# A nanobody against a RidA family protein

The target was a RidA family protein from SAR202 cluster bacterium AD-804-J14_MRT_500m: MPVERINPKGMADPTGIVHIVRDKNTAYISGQVGRKPDGTLAGMDIRTQTQQVFENLKLALAAVHAGFGDITKTTIYLTDRTDLEGFRDVRNQYLTGELPASTLAFVLGLADPDMKVEVEATVAIPG

The starting binder was a nanobody (VHH): QVQLQESGGGLVQAGGSLRLSCAAAGRTSDINAMGWFRQAPGKEREFVGTMVLSTGDTYYADSVKGRFIISRDNAKNTVYLQMNSLKPEDTAVYYCAATVIDLTTGRGKTYWGQGTQVTVSS

Folding the sequences together gives this model.
Amino acid sequence: MPVERINPKGMADPTGIVHIVRDKNTAYISGQVGRKPDGTLAGMDIRTQTQQVFENLKLALAAVHAGFGDITKTTIYLTDRTDLEGFRDVRNQYLTGELPASTLAFVLGLADPDMKVEVEATVAIPG
Amino acid sequence: QVQLQESGGGLVQAGGSLRLSCAAAGRTSDINAMGWFRQAPGKEREFVGTMVLSTGDTYYADSVKGRFIISRDNAKNTVYLQMNSLKPEDTAVYYCAATVIDLTTGRGKTYWGQGTQVTVSS
Repeated sequence: MPVERINPKGMADPTGIVHIVRDKNTAYISGQVGRKPDGTLAGMDIRTQTQQVFENLKLALAAVHAGFGDITKTTIYLTDRTDLEGFRDVRNQYLTGELPASTLAFVLGLADPDMKVEVEATVAIPG
Repeated sequence: QVQLQESGGGLVQAGGSLRLSCAAAGRTSDINAMGWFRQAPGKEREFVGTMVLSTGDTYYADSVKGRFIISRDNAKNTVYLQMNSLKPEDTAVYYCAATVIDLTTGRGKTYWGQGTQVTVSS
């Protein structure tokens, strides 16, 4: 299959990138932040932002005919060490099946100073 | 657990239109996404378009954007592909695909129809 570049309508408009690149049986999902489809932040706390991150990932996964168990790798950036428990609580509500390899790091900041979390995913597309 | 039946293929002249249907049967309440792929002779199967059933959001390959439209019925058991302004390059076997998420593993399983031939003559 040709390399496909996908921006689902239900995701916030990206600038200078696409949300999904599918290369054969592998999809690369750009780092998702706690933004709603209209581009606004879903809330100021880690739990609300993480919920929106995983809802964005769910839409991106459906767009490539995949589920959370098809994620092979996540890379997770948090900006505040006190947010680790709240992030993990929400993540564990979504990642309930086969689990990915994962990197988690604390960074000085993300693209917007109010963003608390960003999750990048790589997907092995089933069949 | 999901069976797909495509219909609506056939022979059409360039510039014409066809509407493909894909009826789903079986455990259809678990379908996450339904979409269309096509395979021309000697080429790999390629993405045409898909609908995320929970939201109704659609998106399309660049080669068909603006010409093809995916819609569904109220029961969400049937999706359609309205193909307008058809070109000879659209000649292919068109496959319906439906993906179900296994709740234990979280993995997608894609079910495929047997395909329907679309031939666009110049």

The site included a helical patch at target L59, A62 and A63, the following stretch from H65 to D70, a loop at T96 to E98, and residues near the N-terminus. The binder's CDR2 covered the helical patch, CDR3 ran along target F68 to D70 and E98, and both loops hydrogen-bonded to target H65.

Numbering is sequential along each chain and follows no antibody scheme, and all mutations were in the binder. Every structure and binding outcome here was computed rather than measured.

## The helical patch and neighbouring loops

The first step combined Y59F, T99D and I101D, and was predicted to be strongly affinity-reducing. Binder Y59 had hydrogen-bonded to the backbone of target A63, T99 had bonded to target H65, and I101 had grazed target A66 and G67. The variant could not be placed reliably. Losing a hydroxyl or bringing two carboxylates into the interface may have been responsible.

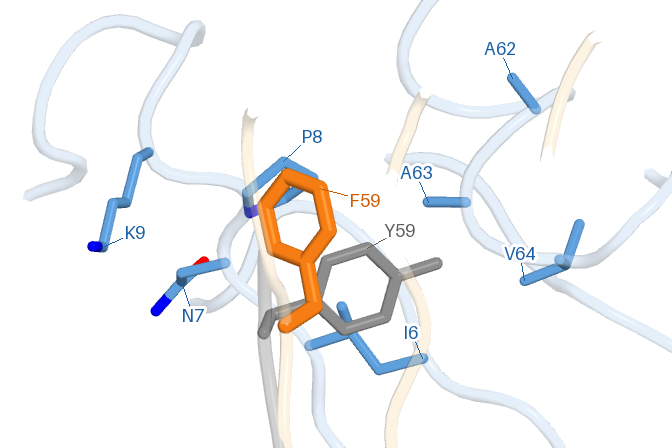
Y59F is overlaid on the earlier pose near target I6 and A63, with the old side chain gray, the new one orange and target residues blue. In every panel, a dashed line is a polar contact in that particular model; a bond that most other predictions lack is treated as absent in the text.

Swapping in V52L and G106L left a weaker predicted binder. Leucine 52 kept valine's contact with target A62 but lost L59, and binder Y59 lost its bond to target A63. Leucine 106 retained the backbone bonds to target F68 and G69 and added packing against F68 and G97. The CDR2 losses may have outweighed that gain.

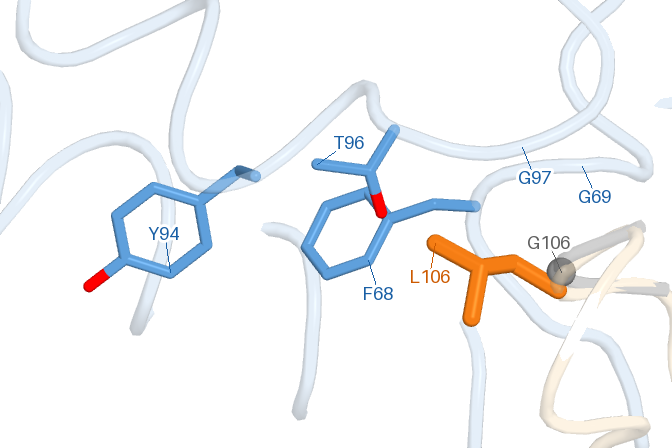
G106L is shown with target F68, G69 and G97.

T105H, placed in the running best (still the starting design), shifted predicted binding very unfavorably. Threonine had rested against target E98, with their backbones hydrogen-bonded. Histidine gave no dependable pose, so a poor fit for its ring is only a guess.

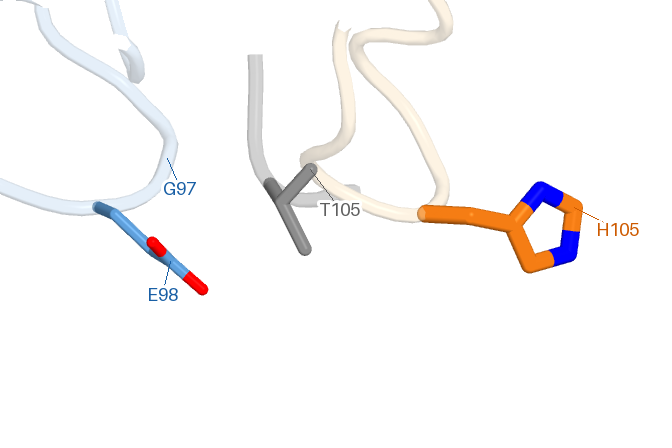
T105H is overlaid on the earlier pose beside target G97 and E98.

As a result of G35S, predicted affinity decreased. Glycine had scarcely reached target H65, whereas serine hydrogen-bonded to it. However, binder T99 lost its own bond to H65, and binder E44 lost its bond to target M1. The new interaction seems to have displaced a more useful one.

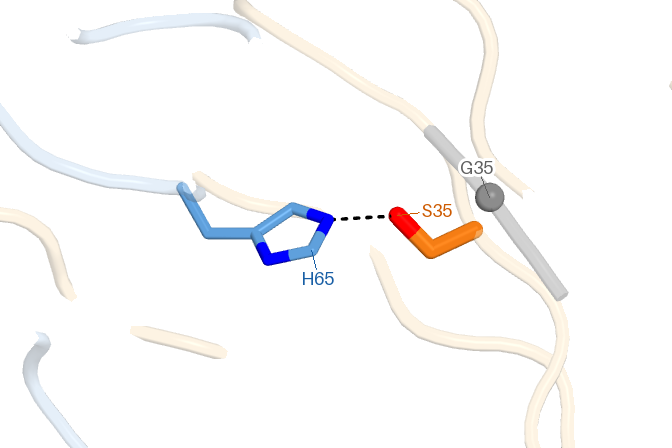
G35S is shown with target H65.

## CDR3 along the target's loops

In the T105Q variant, predicted recognition of the target was far poorer than in the running best. Glutamine kept threonine's contacts with target E98 and added a hydrogen bond to it, while binder I101 settled against target G67. These contacts did not explain the drop.

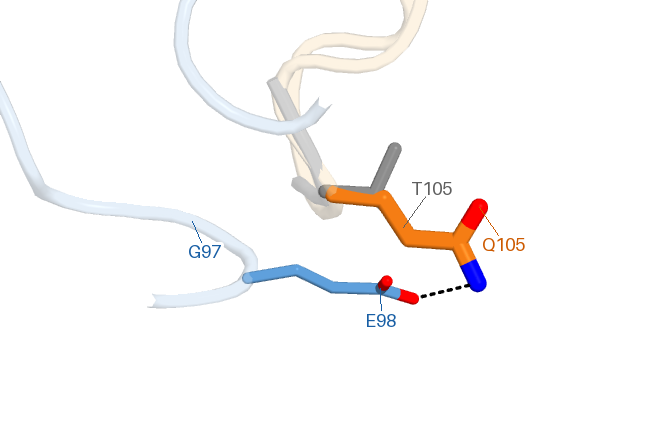
T105Q is shown with target G97 and E98.

The next mutation, G106Q, was classed as affinity-enhancing in the prediction and was carried forward. Glycine had offered only backbone bonds to target F68 and G69. Glutamine preserved them, lay against target F68, T96 and G97, and hydrogen-bonded to the backbone of Y94, T96 and G97 and the side chain of T96. An amide both donates and accepts hydrogen bonds, which probably suited the exposed backbone of this loop.

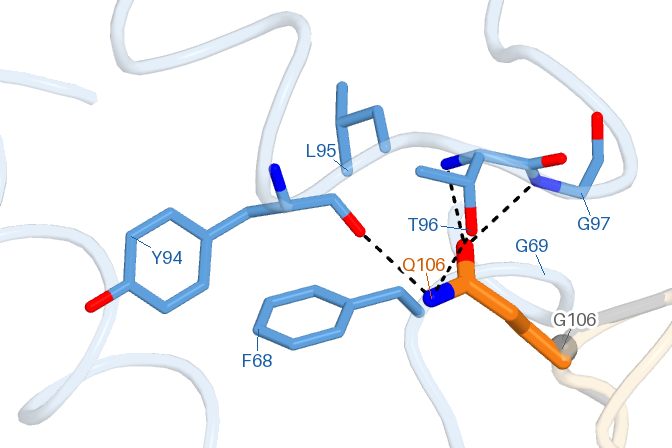
G106Q is shown with target F68, G69 and Y94 to G97.

Swapping in Q106A, R107Y and G108F left a much weaker predicted binder, with no trustworthy pose. Alanine removed the glutamine's amide, tyrosine removed the charge that had paired with target D70 and E98, and phenylalanine added bulk where the binder's backbone had bonded to D70. Any of these could have contributed.

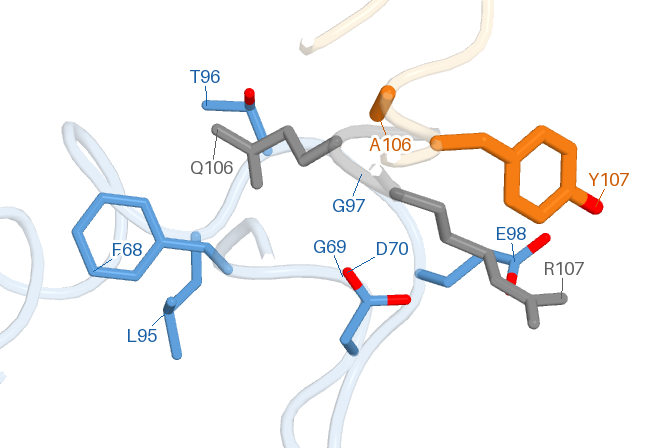
Q106A and R107Y are overlaid on the earlier pose near target F68, D70, T96 and E98.

## Around target A63 and H65

Y59I and G108A, placed in the running best, shifted predicted binding favorably, and both were kept. Isoleucine still touched target I6 and A63, though without tyrosine's hydrogen bond. Alanine kept the backbone bond to target D70 and gained contact with A66 and P126, nonpolar partners for a methyl group. Binder T50 also gained packing against target H65, and binder D57 a bond to the backbone of target K9. Neither mutation could be credited alone.

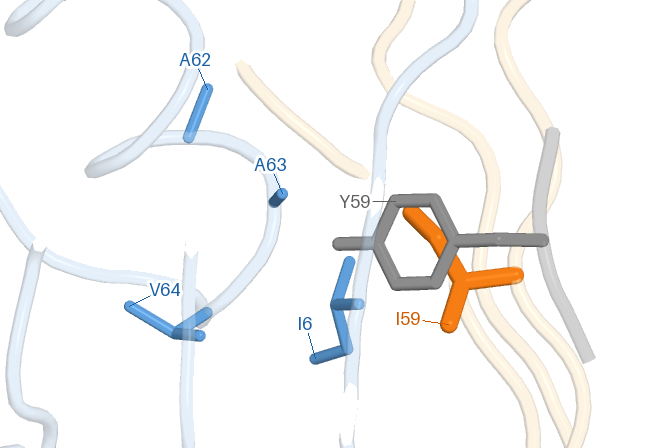
Y59I is shown with target I6, A62 and A63.

As a result of G35Q, predicted affinity fell sharply. Glutamine pressed against target H65, which glycine had only brushed, and binder F47 met it too. Meanwhile binder T99 lost its bond to H65, T50 lost its packing there, and binder V52 lost target L59. The larger side chain apparently disturbed the arrangement around the histidine.

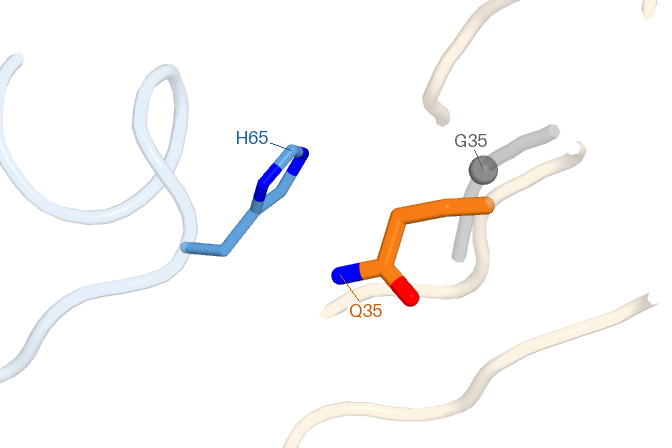
G35Q is shown with target H65.

In the variant with A33P, V52I and T55N, predicted recognition improved, making it the running best. Proline 33 turned alanine's faint contact with target A62 and H65 into proper packing. Isoleucine 52 covered target L59, A62 and A63, as valine had, while position 55 remained marginal, near target G10 and L59. Fuller nonpolar coverage of the helix was a plausible cause, although this step did not separate the mutations.

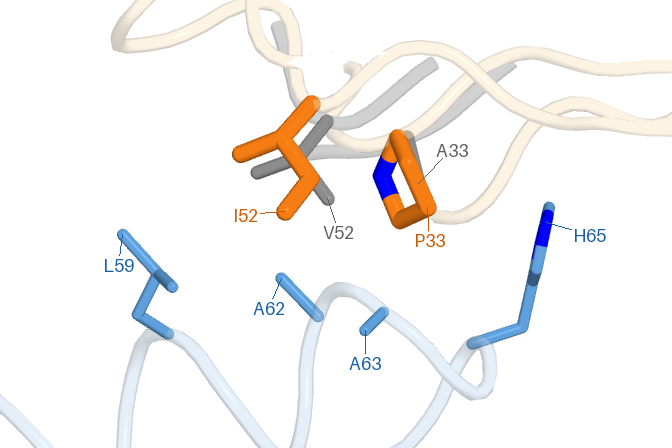
V52I and A33P are shown with target L59, A62, A63 and H65.

The pair I52M and Q106D was predicted to be strongly affinity-reducing, and no reliable complex emerged. Methionine replaced a branched side chain on the target helix with a flexible one. Aspartate, shorter than glutamine and negatively charged, could not donate hydrogen bonds to the target loop's carbonyls. Either might have undone the fit.

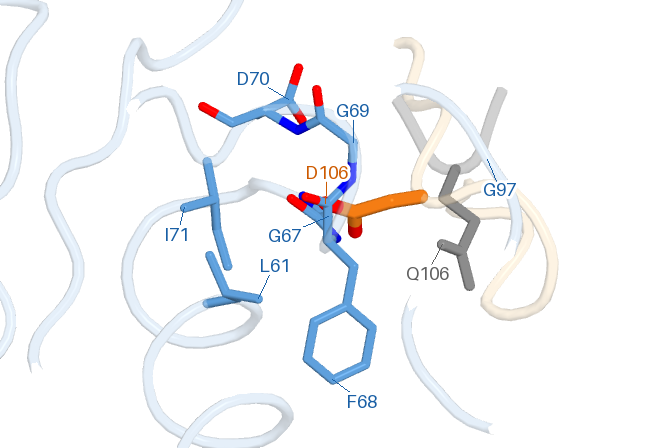
Q106D is overlaid on the earlier pose near target F68, G69, D70 and G97.

Swapping in D57S and I59Y left a weaker predicted binder. Serine stayed against target K9 but bonded to its backbone, whereas aspartate had bonded to that of G10. Tyrosine kept the contacts with target I6 and A63 and restored the hydrogen bond to A63, which was evidently not enough to make the pair favorable.

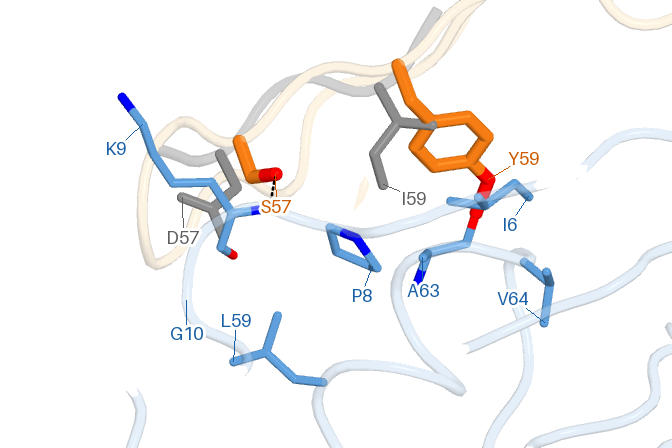
I59Y and D57S are shown with target I6, K9, G10 and A63.

G35L, placed in the running best, shifted predicted binding unfavorably. Leucine made closer contact with target H65 than glycine had, but binder T50 and T99 both lost their hydrogen bonds to it. Serine, glutamine and leucine had each cost the T99 bond, suggesting that glycine left room the histidine needed.

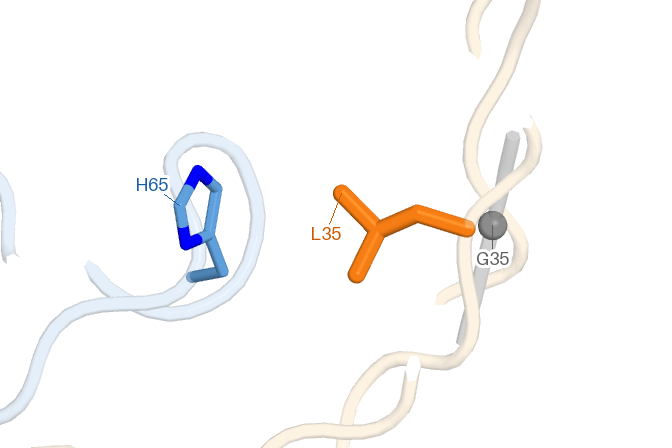
G35L is shown with target H65.

## The flanks of the site

With T110L, predicted affinity held about level, and the mutation was not kept. Threonine had hardly met target H65, while leucine lay against both H65 and P126. The added contact brought no clear benefit.

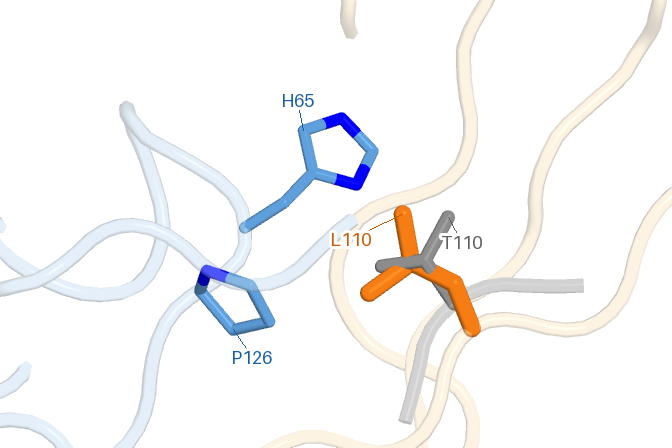
T110L is shown with target H65 and P126.

In the D57K and T104Y variant, predicted recognition was far poorer than in the running best. Lysine lost aspartate's contacts with target K9 and G10, perhaps through repulsion by K9. Tyrosine 104, like threonine, only skimmed the target loop around G97. Binder F47 gained contacts with target E4 and I6, but binder I52 lost target A63 and binder I59 lost target I6, suggesting that CDR2 had shifted.

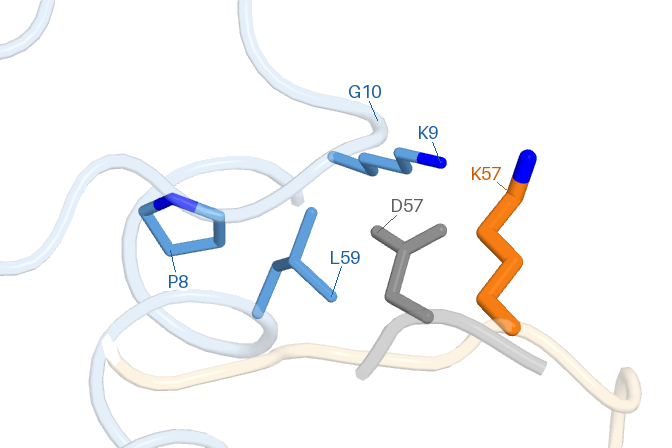
D57K is shown with target P8, K9, G10 and L59.

The combination of I52P and T105I was predicted to be strongly affinity-reducing, and its placement was uncertain. Proline may have distorted CDR2 where isoleucine had covered the target helix. Isoleucine 105 kept threonine's branching but removed its hydroxyl beside target E98. Their effects could not be separated.

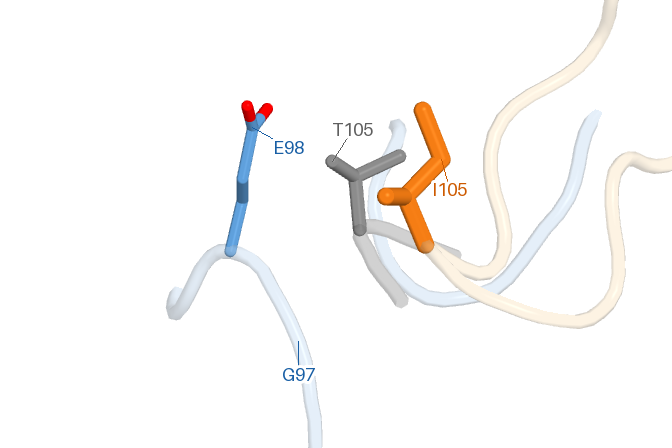
T105I is overlaid on the earlier pose beside target G97 and E98.

## What the target wants from a binder

The best design carried A33P, V52I, T55N, Y59I, G106Q and G108A, and was predicted to bind far better than the start: QVQLQESGGGLVQAGGSLRLSCAAAGRTSDINPMGWFRQAPGKEREFVGTMILSNGDTIYADSVKGRFIISRDNAKNTVYLQMNSLKPEDTAVYYCAATVIDLTTQRAKTYWGQGTQVTVSS

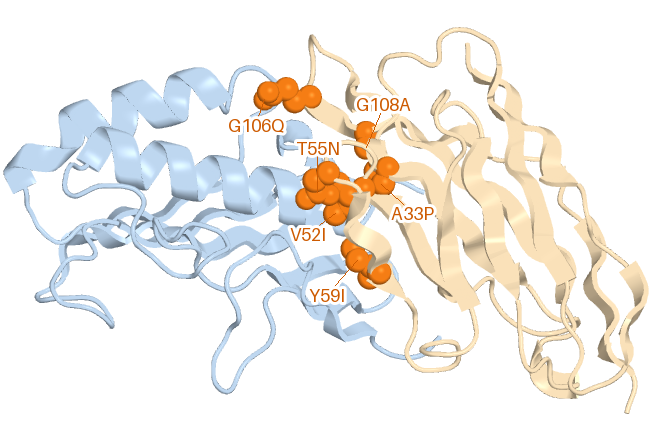
The final complex is shown with the target pale blue, the binder pale orange and side chains that differ from the start as orange spheres.

In CDR3, the predictions favored glutamine at 106, bonding to the target's Y94 to G97 segment. This was the only gain traced to a single mutation. Around it they favored threonine at 105, arginine at 107 between target D70 and E98, and a small residue such as alanine at 108, though the last two positions were changed only in combinations.

Over the target helix and I6, the favored designs used nonpolar binder residues P33, I52 and I59, with binder D57 beside target K9, again on evidence from combined mutations. Target H65 was best held by the hydroxyls of binder T50 and T99, with glycine at 35.

The predictions argued against adding a side chain at binder position 35 or replacing T105. Combinations placing aspartate at 99 or 106, lysine at 57, or leucine, methionine or proline at 52 also fared poorly. Extra contacts alone did not ensure better predicted binding, especially when they displaced existing hydrogen bonds.